Single and combined swaps in a nanobody against TusD

The nanobody covers a largely hydrophobic helix face on its target, along with the loop leading into that helix and the edge of a neighbouring beta sheet. The target is TusD, a sulfurtransferase complex subunit from an uncultured Pseudoteredinibacter species. All structures and outcomes here are model predictions, untested at the bench.

Target sequence: MNYLINVTAPPSSQTSLSALRFCQALLKKGHNISRVFFYGDGVYNANSLLSPPTDENNMEQLWRDFGGNEQVELVVCIAAAVRRGLLNEEEAKRYNKPASNIQAPFIVSGLGQMIEGAVLADRSLTFS

Starting nanobody: QVQLVESGGGLVQAGGSLRLSCAASGRISDYDLVGWFRQAPGKEREFVAVVSWNGDDPDYAHSVKGRFTISRDNAKNTVYLQMNSLKPEDTAVYYCAVSKFGFFGASDAYWGQGTQVTVSS

Folding the sequences together gives this model.
Amino acid sequence: MNYLINVTAPPSSQTSLSALRFCQALLKKGHNISRVFFYGDGVYNANSLLSPPTDENNMEQLWRDFGGNEQVELVVCIAAAVRRGLLNEEEAKRYNKPASNIQAPFIVSGLGQMIEGAVLADRSLTFS
Amino acid sequence: QVQLVESGGGLVQAGGSLRLSCAASGRISDYDLVGWFRQAPGKEREFVAVVSWNGDDPDYAHSVKGRFTISRDNAKNTVYLQMNSLKPEDTAVYYCAVSKFGFFGASDAYWGQGTQVTVSS
Repeated sequence: MNYLINVTAPPSSQTSLSALRFCQALLKKGHNISRVFFYGDGVYNANSLLSPPTDENNMEQLWRDFGGNEQVELVVCIAAAVRRGLLNEEEAKRYNKPASNIQAPFIVSGLGQMIEGAVLADRSLTFS
Repeated sequence: QVQLVESGGGLVQAGGSLRLSCAASGRISDYDLVGWFRQAPGKEREFVAVVSWNGDDPDYAHSVKGRFTISRDNAKNTVYLQMNSLKPEDTAVYYCAVSKFGFFGASDAYWGQGTQVTVSS
């Protein structure tokens, strides 16, 4: 089955890690994941500046490694990110900001891609 | 569950305007997405416009940007599509859709029955 996974849980929530483990289990069972979409507070999972203590998970690193290893697209809602101070290089230039904190392989996109994905997926699951 | 009823479709000449309405019954939460899709005969259904229920950050298909405006009235549980500068290629059945967030294990989109928009040249 083809899944769209939406994450609104921040990196400080156990739910973000649960979402990642669920994605890994889906792929092991032979399902497909077209995209993981980060919306609301979930956009913080894409923050390249996260620096938790060494005995805690860095959720940005875990999601980034997952996307690269499994060839799964990691999409951050551009509006939710910008209003939370999360910018890639292009958005940092657009808003005349001195720095960016979203980097590859995370990409930004709007709500149109999210609702279109939900309509086209066999299943759509949201982790909050 | 959410039930959706579209209205406001019809026949209009190129360059004209129409306003579509979509009345929703059932609960819509702040992060839920509400939007419009359209399907012309023999073509796949395509995205038109979307907004979150809290009303921030609308998004549009490139082909309609600058001509169409999505809005909503939370008190009336209704979403609107204002369509200006209509072209014959905008002719389609227009569907209202709701994509619910916050329901673990179920995120089906809810669809209306559609309303026909015909733009004559």

Residues are numbered sequentially along each chain, not by an antibody scheme. Each variant is made from and compared with the baseline, the best design so far.

1. Binder Tyr31 to Ile, Ser52 to Ala and Gly102 to Glu. Tyr31 in CDR1 rests on target Tyr39 and Gly40, Ser52 grazes target Tyr39 and Leu111, and Gly102 just reaches target Thr126. The variant is a poorer predicted binder and is dropped. The model cannot place it reliably, and the effects of the three swaps cannot be separated.

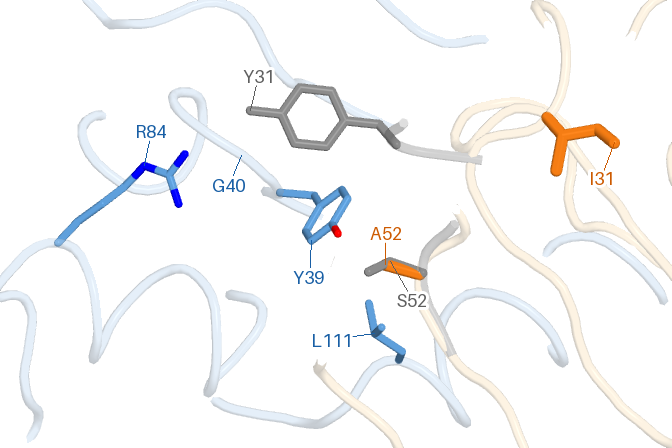
Tyr31 to Ile and Ser52 to Ala, laid onto the earlier pose near target Tyr39, Gly40 and Leu111, with old side chains gray, new ones orange and target residues blue. In every panel, a dashed line is a polar contact in that particular model; the text counts only contacts that most of the models share.

2. Binder Tyr31 to Thr, alone, replaces the ring that lies against target Tyr39 and Gly40. It scores below the baseline. Its binding geometry is uncertain, but both Tyr31 variants fit the idea that a smaller, branched side chain cannot cover the same surface.

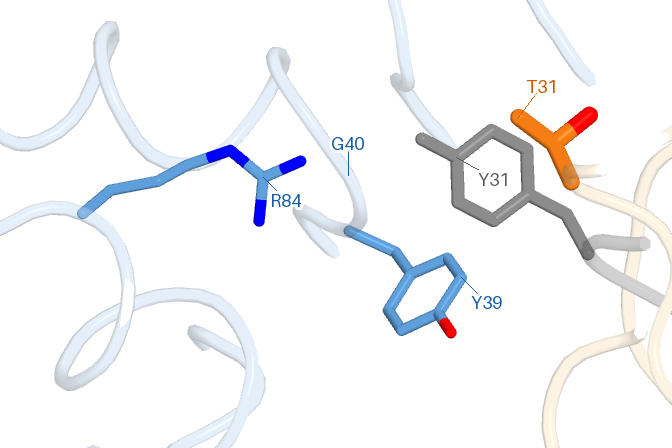
Tyr31 to Thr, with target Tyr39, Gly40 and Arg84.

3. Binder Asp56 to Asn, in CDR2. The aspartate lies against target Arg83 and forms a salt bridge with it. Predicted binding is about unchanged, and the baseline stays. Asn56 only brushes the arginine, which suggests that the salt bridge contributes little.

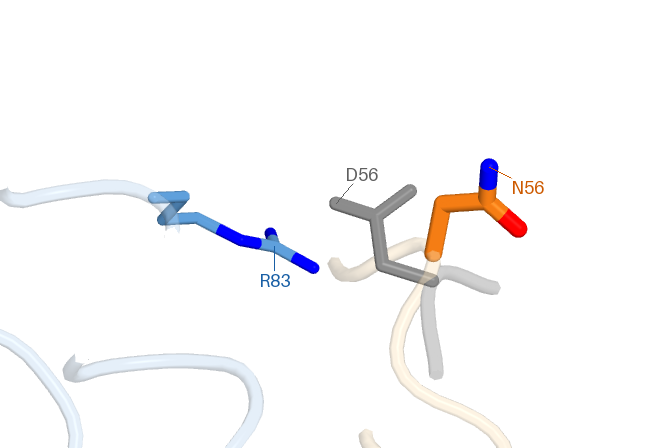
Asp56 to Asn, with target Arg83.

4. Binder Asp59 to Thr, in CDR2. Asp59 sits against target Gly110 and hydrogen-bonds to the backbone of target Leu111 and Gly112, where the helix begins. The swap is predicted to diminish binding, and no dependable pose emerges. A helix's first turn exposes backbone NH groups, which a carboxylate probably caps better than a short, neutral threonine.

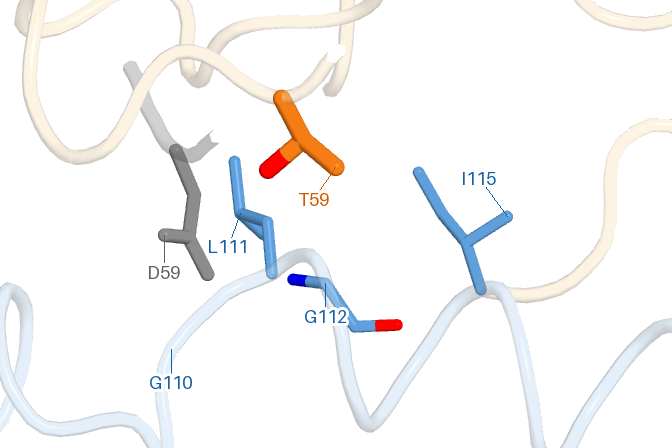
Asp59 to Thr, with target Gly110, Leu111, Gly112 and Ile115.

5. Binder Ser99 to Leu, in CDR3. The serine scarcely reaches target Ile115 and Ala118. This variant is a better predicted binder and becomes the baseline. Leu99 settles on target Ala118, plausibly filling a gap beside the nonpolar helix face. Elsewhere, binder Gly105 gains a backbone hydrogen bond with target Thr126, while binder Asp57 leaves target Ala79.

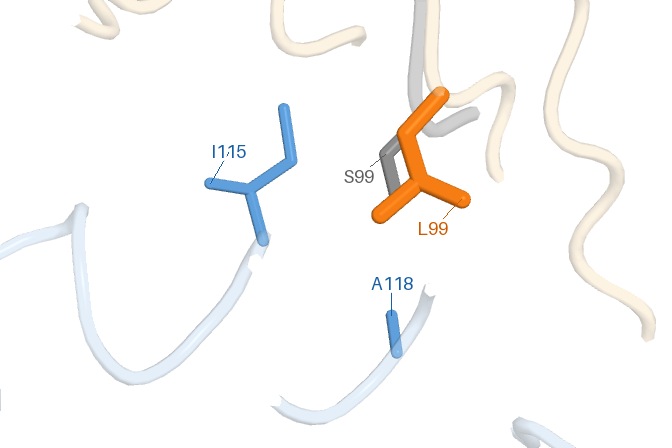
Ser99 to Leu, with target Ile115 and Ala118.

6. Binder Ala109 to Val, at a CDR3 position with no consistent target contact. The variant scores above the baseline and replaces it. Val109 reaches target Ala118 and Val119, so the extra methyl groups likely extend the hydrophobic contact along the helix. Binder Asp57 also recovers its contact with target Ala79 and its salt bridge to target Arg83.

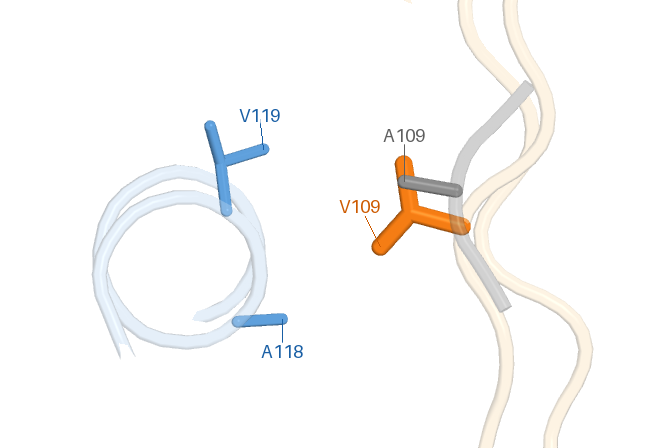
Ala109 to Val, with target Ala118 and Val119.

7. Binder Phe104 to Tyr, Gly105 to Arg and Ser107 to Ile, all in CDR3. Phe104 grazes target Thr126, and Gly105 pairs with that residue backbone to backbone. Ser107 rests on target Ser124, pairs with its backbone and hydrogen-bonds to target Thr126. Together the swaps are predicted to boost binding, and all are carried forward. The backbone pairing persists, Arg105 lies on target Phe127, and Ile107 spans target Ser124, Leu125 and Thr126. Tyr104 makes no lasting contact. Fuller coverage of the strand may outweigh the helix contacts lost by binder Leu33, Leu99 and Val109, though no single swap can take the credit.

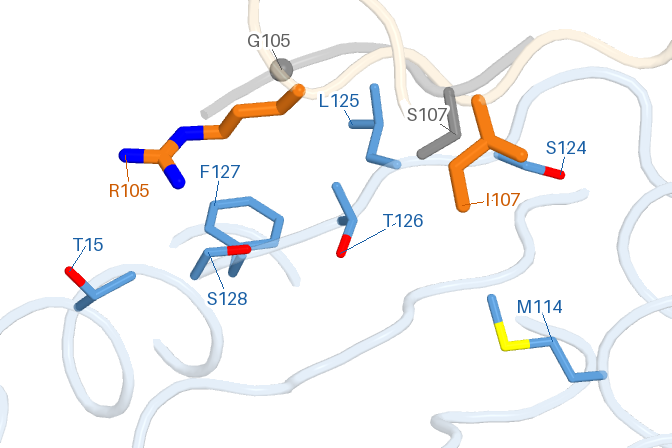
Ser107 to Ile and Gly105 to Arg, along target Ser124 through Ser128.

8. Binder Asp32 to Leu, in CDR1. The aspartate has no stable partner on the target. By the model, the variant is more likely to bind, and it is the new baseline. Leu32 meets target Met114, a nonpolar neighbour that probably suits it better than it suits a charge. Binder Leu33 and Leu99 regain target Ile115 and Ala118 respectively, and binder Ser52 hydrogen-bonds to target Tyr39. Binder Asp57 loses its salt bridge, and binder Phe101 leaves target Met114.

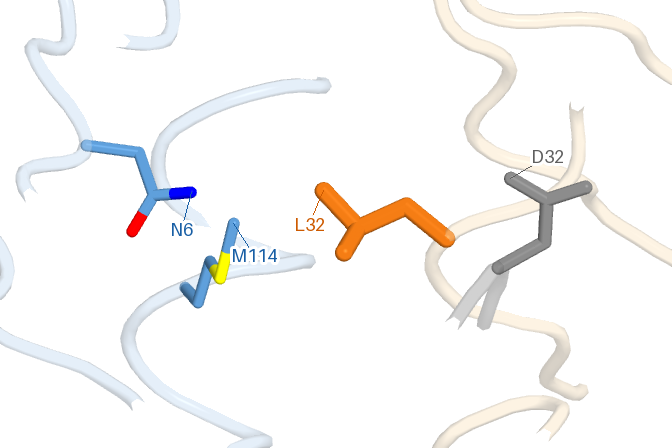
Asp32 to Leu, with target Asn6 and Met114.

9. Binder Asp59 to Leu. In this baseline, Asp59 lies against target Gly110, Leu111 and Gly112 and still hydrogen-bonds to the backbone there. The variant scores far below the baseline and has no trustworthy pose. Leucine resembles aspartate in shape, but its side chain accepts no hydrogen bonds, likely leaving the helix start unsatisfied.

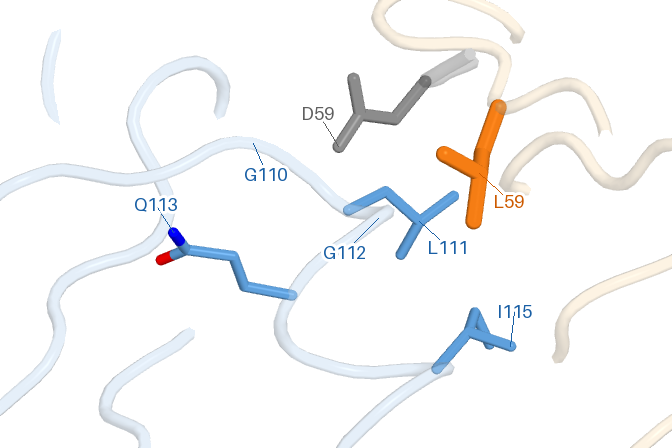
Asp59 to Leu, with target Gly110 through Gln113 and Ile115.

10. Binder Leu33 to Val, Ser52 to Trp and Arg105 to Ala. Leu33 nestles among target Leu111, Met114 and Ile115, and Ser52 hydrogen-bonds to target Tyr39. Arg105 pairs with the backbone of target Thr126 and covers target Phe127. The result is a much poorer predicted binder whose placement is unresolved. Shortening two contact side chains could be responsible, as could crowding by tryptophan.

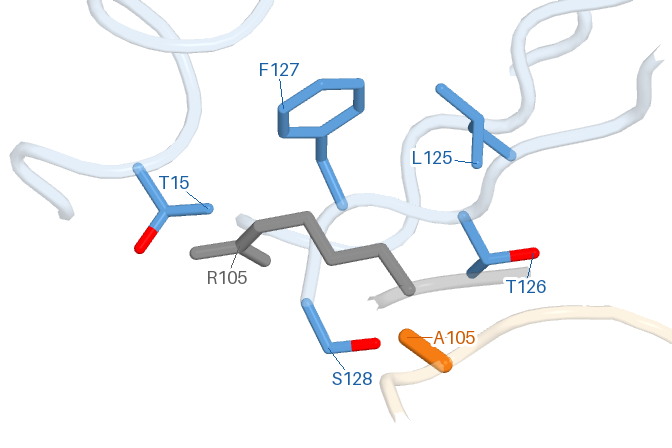
Arg105 to Ala, with target Thr15 and Leu125 through Ser128.

11. Binder Leu99 to Gly, Arg105 to Gly and Ile107 to Tyr. Leu99 touches target Ile115 and Ala118, while the other two line the target strand from Ser124 to Phe127. The combination is predicted to diminish binding sharply, leaving no reliable contacts to inspect. The glycines may cost packing and loosen CDR3, and tyrosine may fit poorly. Earlier baselines pair with the strand through Gly105, so that swap alone seems an unlikely explanation.

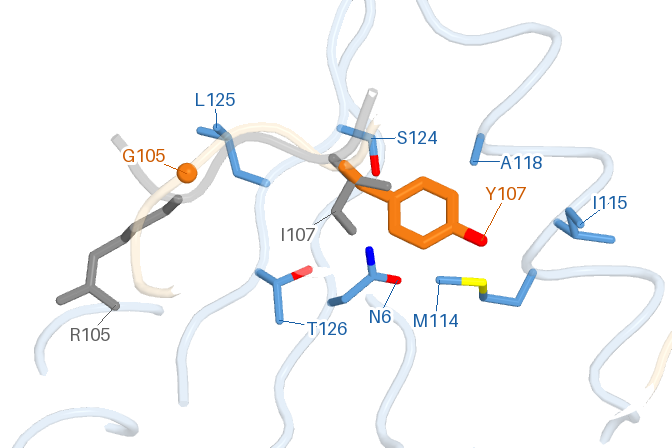
Ile107 to Tyr and Arg105 to Gly, with target Met114, Ser124, Leu125 and Thr126.

12. Binder Asp59 to Glu lengthens the side chain that hydrogen-bonds to target Leu111 and Gly112. The model rates this variant far less likely to bind and cannot settle on a pose. Since the charge is retained, the helix start appears to need a carboxylate at aspartate's particular reach.

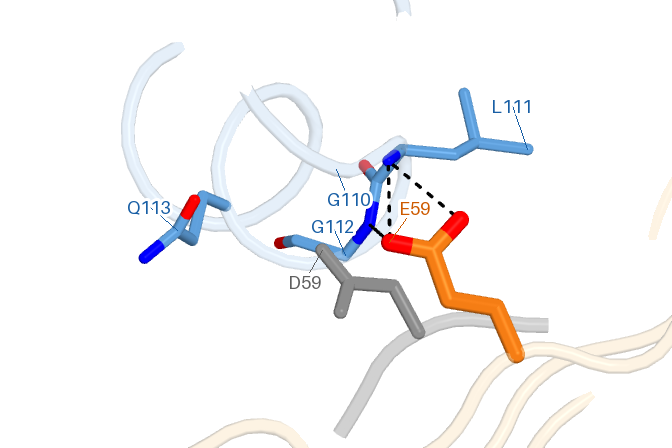
Asp59 to Glu, with target Gly110 through Gln113.

13. Binder Phe101 to Arg and Ile107 to Leu, in CDR3. Phe101 leans on target Thr126, and Ile107 covers target Ser124 through Thr126. The pair scores above the baseline and is kept. Leu107 retains the isoleucine's contacts, including the backbone bond to target Ser124, while Arg101 finds no steady partner. Binder Val109 regains target Val119, and binder Leu99 loses target Ile115. These contacts do not clearly explain the gain.

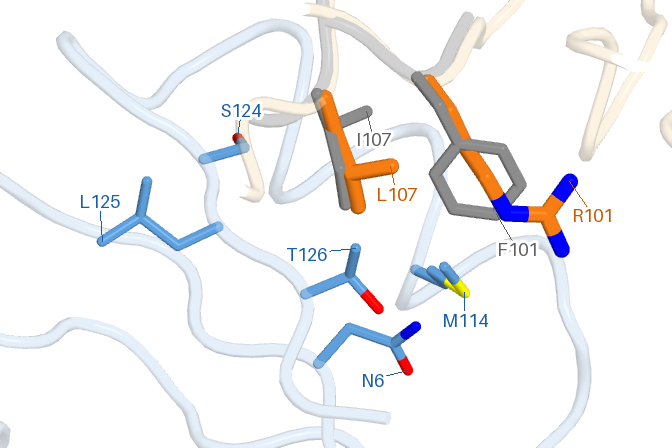
Ile107 to Leu and Phe101 to Arg, with target Asn6, Met114 and Ser124 through Thr126.

14. Binder Leu33 to Asp and Leu99 to Phe. Leu33 contacts target Leu111, Met114 and Ile115, and Leu99 now contacts target Met114 and Ala118. This is a far poorer predicted binder, with no convincing docked arrangement. Burying a charge against the hydrophobic helix is a likely cost, although the larger ring at position 99 may also interfere.

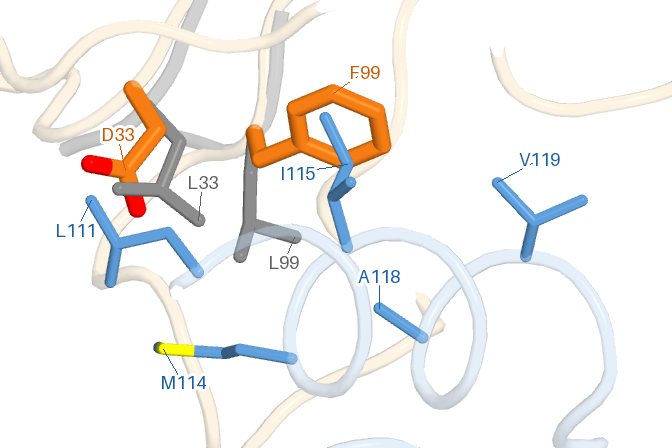
Leu33 to Asp and Leu99 to Phe, laid onto the earlier pose beside target Leu111, Met114, Ile115 and Ala118.

15. Binder Ala106 to Leu, in CDR3. The alanine lightly touches target Ser124 and Leu125. The variant scores about level with the baseline and is not adopted. Leu106 does lie against target Leu125, but the contact may be too peripheral to matter.

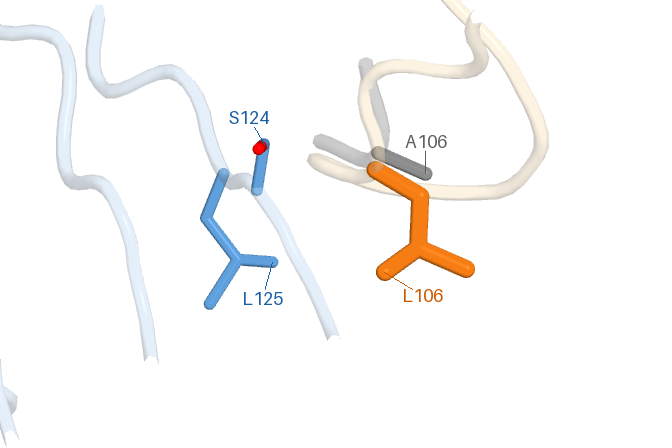
Ala106 to Leu, with target Ser124 and Leu125.

16. Binder Asp59 to His. Asp59 rests on target Gly110 and Leu111 and hydrogen-bonds to the backbone of target Leu111 and Gly112. The swap is predicted to diminish binding greatly, and the pose is uncertain. A bulkier, mostly neutral ring probably cannot reproduce the cap, consistent with the Thr, Leu and Glu variants.

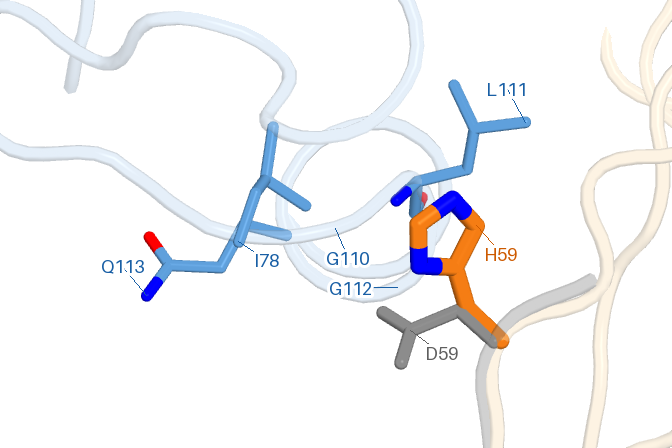
Asp59 to His, laid onto the earlier pose near target Ile78 and Gly110 through Gln113.

The best design overall is variant 13, a far better predicted binder than the start, with a confidently modelled interface. It carries Asp32 to Leu, Ser99 to Leu, Phe101 to Arg, Phe104 to Tyr, Gly105 to Arg, Ser107 to Leu and Ala109 to Val.

Final nanobody: QVQLVESGGGLVQAGGSLRLSCAASGRISDYLLVGWFRQAPGKEREFVAVVSWNGDDPDYAHSVKGRFTISRDNAKNTVYLQMNSLKPEDTAVYYCAVLKRGFYRALDVYWGQGTQVTVSS

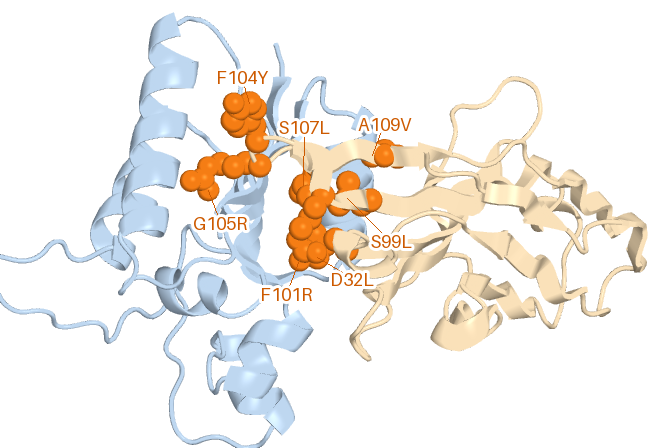
The final complex, with the target pale blue, the binder pale orange and side chains that differ from the start as orange spheres.

The predictions favor a binder that covers target Leu111, Met114, Ile115, Ala118 and Val119 with nonpolar side chains. Binder Leu32, Leu33, Leu99 and Val109 do this, alongside the unvaried Phe37, Phe47, Val50 and Trp111. At the start of that helix, the model prefers aspartate at binder position 59 to every replacement tried. Along the target strand, it favors CDR3 backbone pairing with target Ser124 and Thr126, overlaid by an aliphatic side chain at binder position 107 and a long one at 105, though that evidence comes from combined swaps.

The predictions argue against replacing binder Asp59 or shrinking binder Tyr31, although the tyrosine is varied only in the starting design and is not among the final design's main contacts. Less certainly, they disfavor a charged or shorter residue at binder position 33, glycine or a ring at 99, and large aromatics at 52 or 107. The salt bridge from binder Asp56 and extra bulk at binder position 106 make little predicted difference.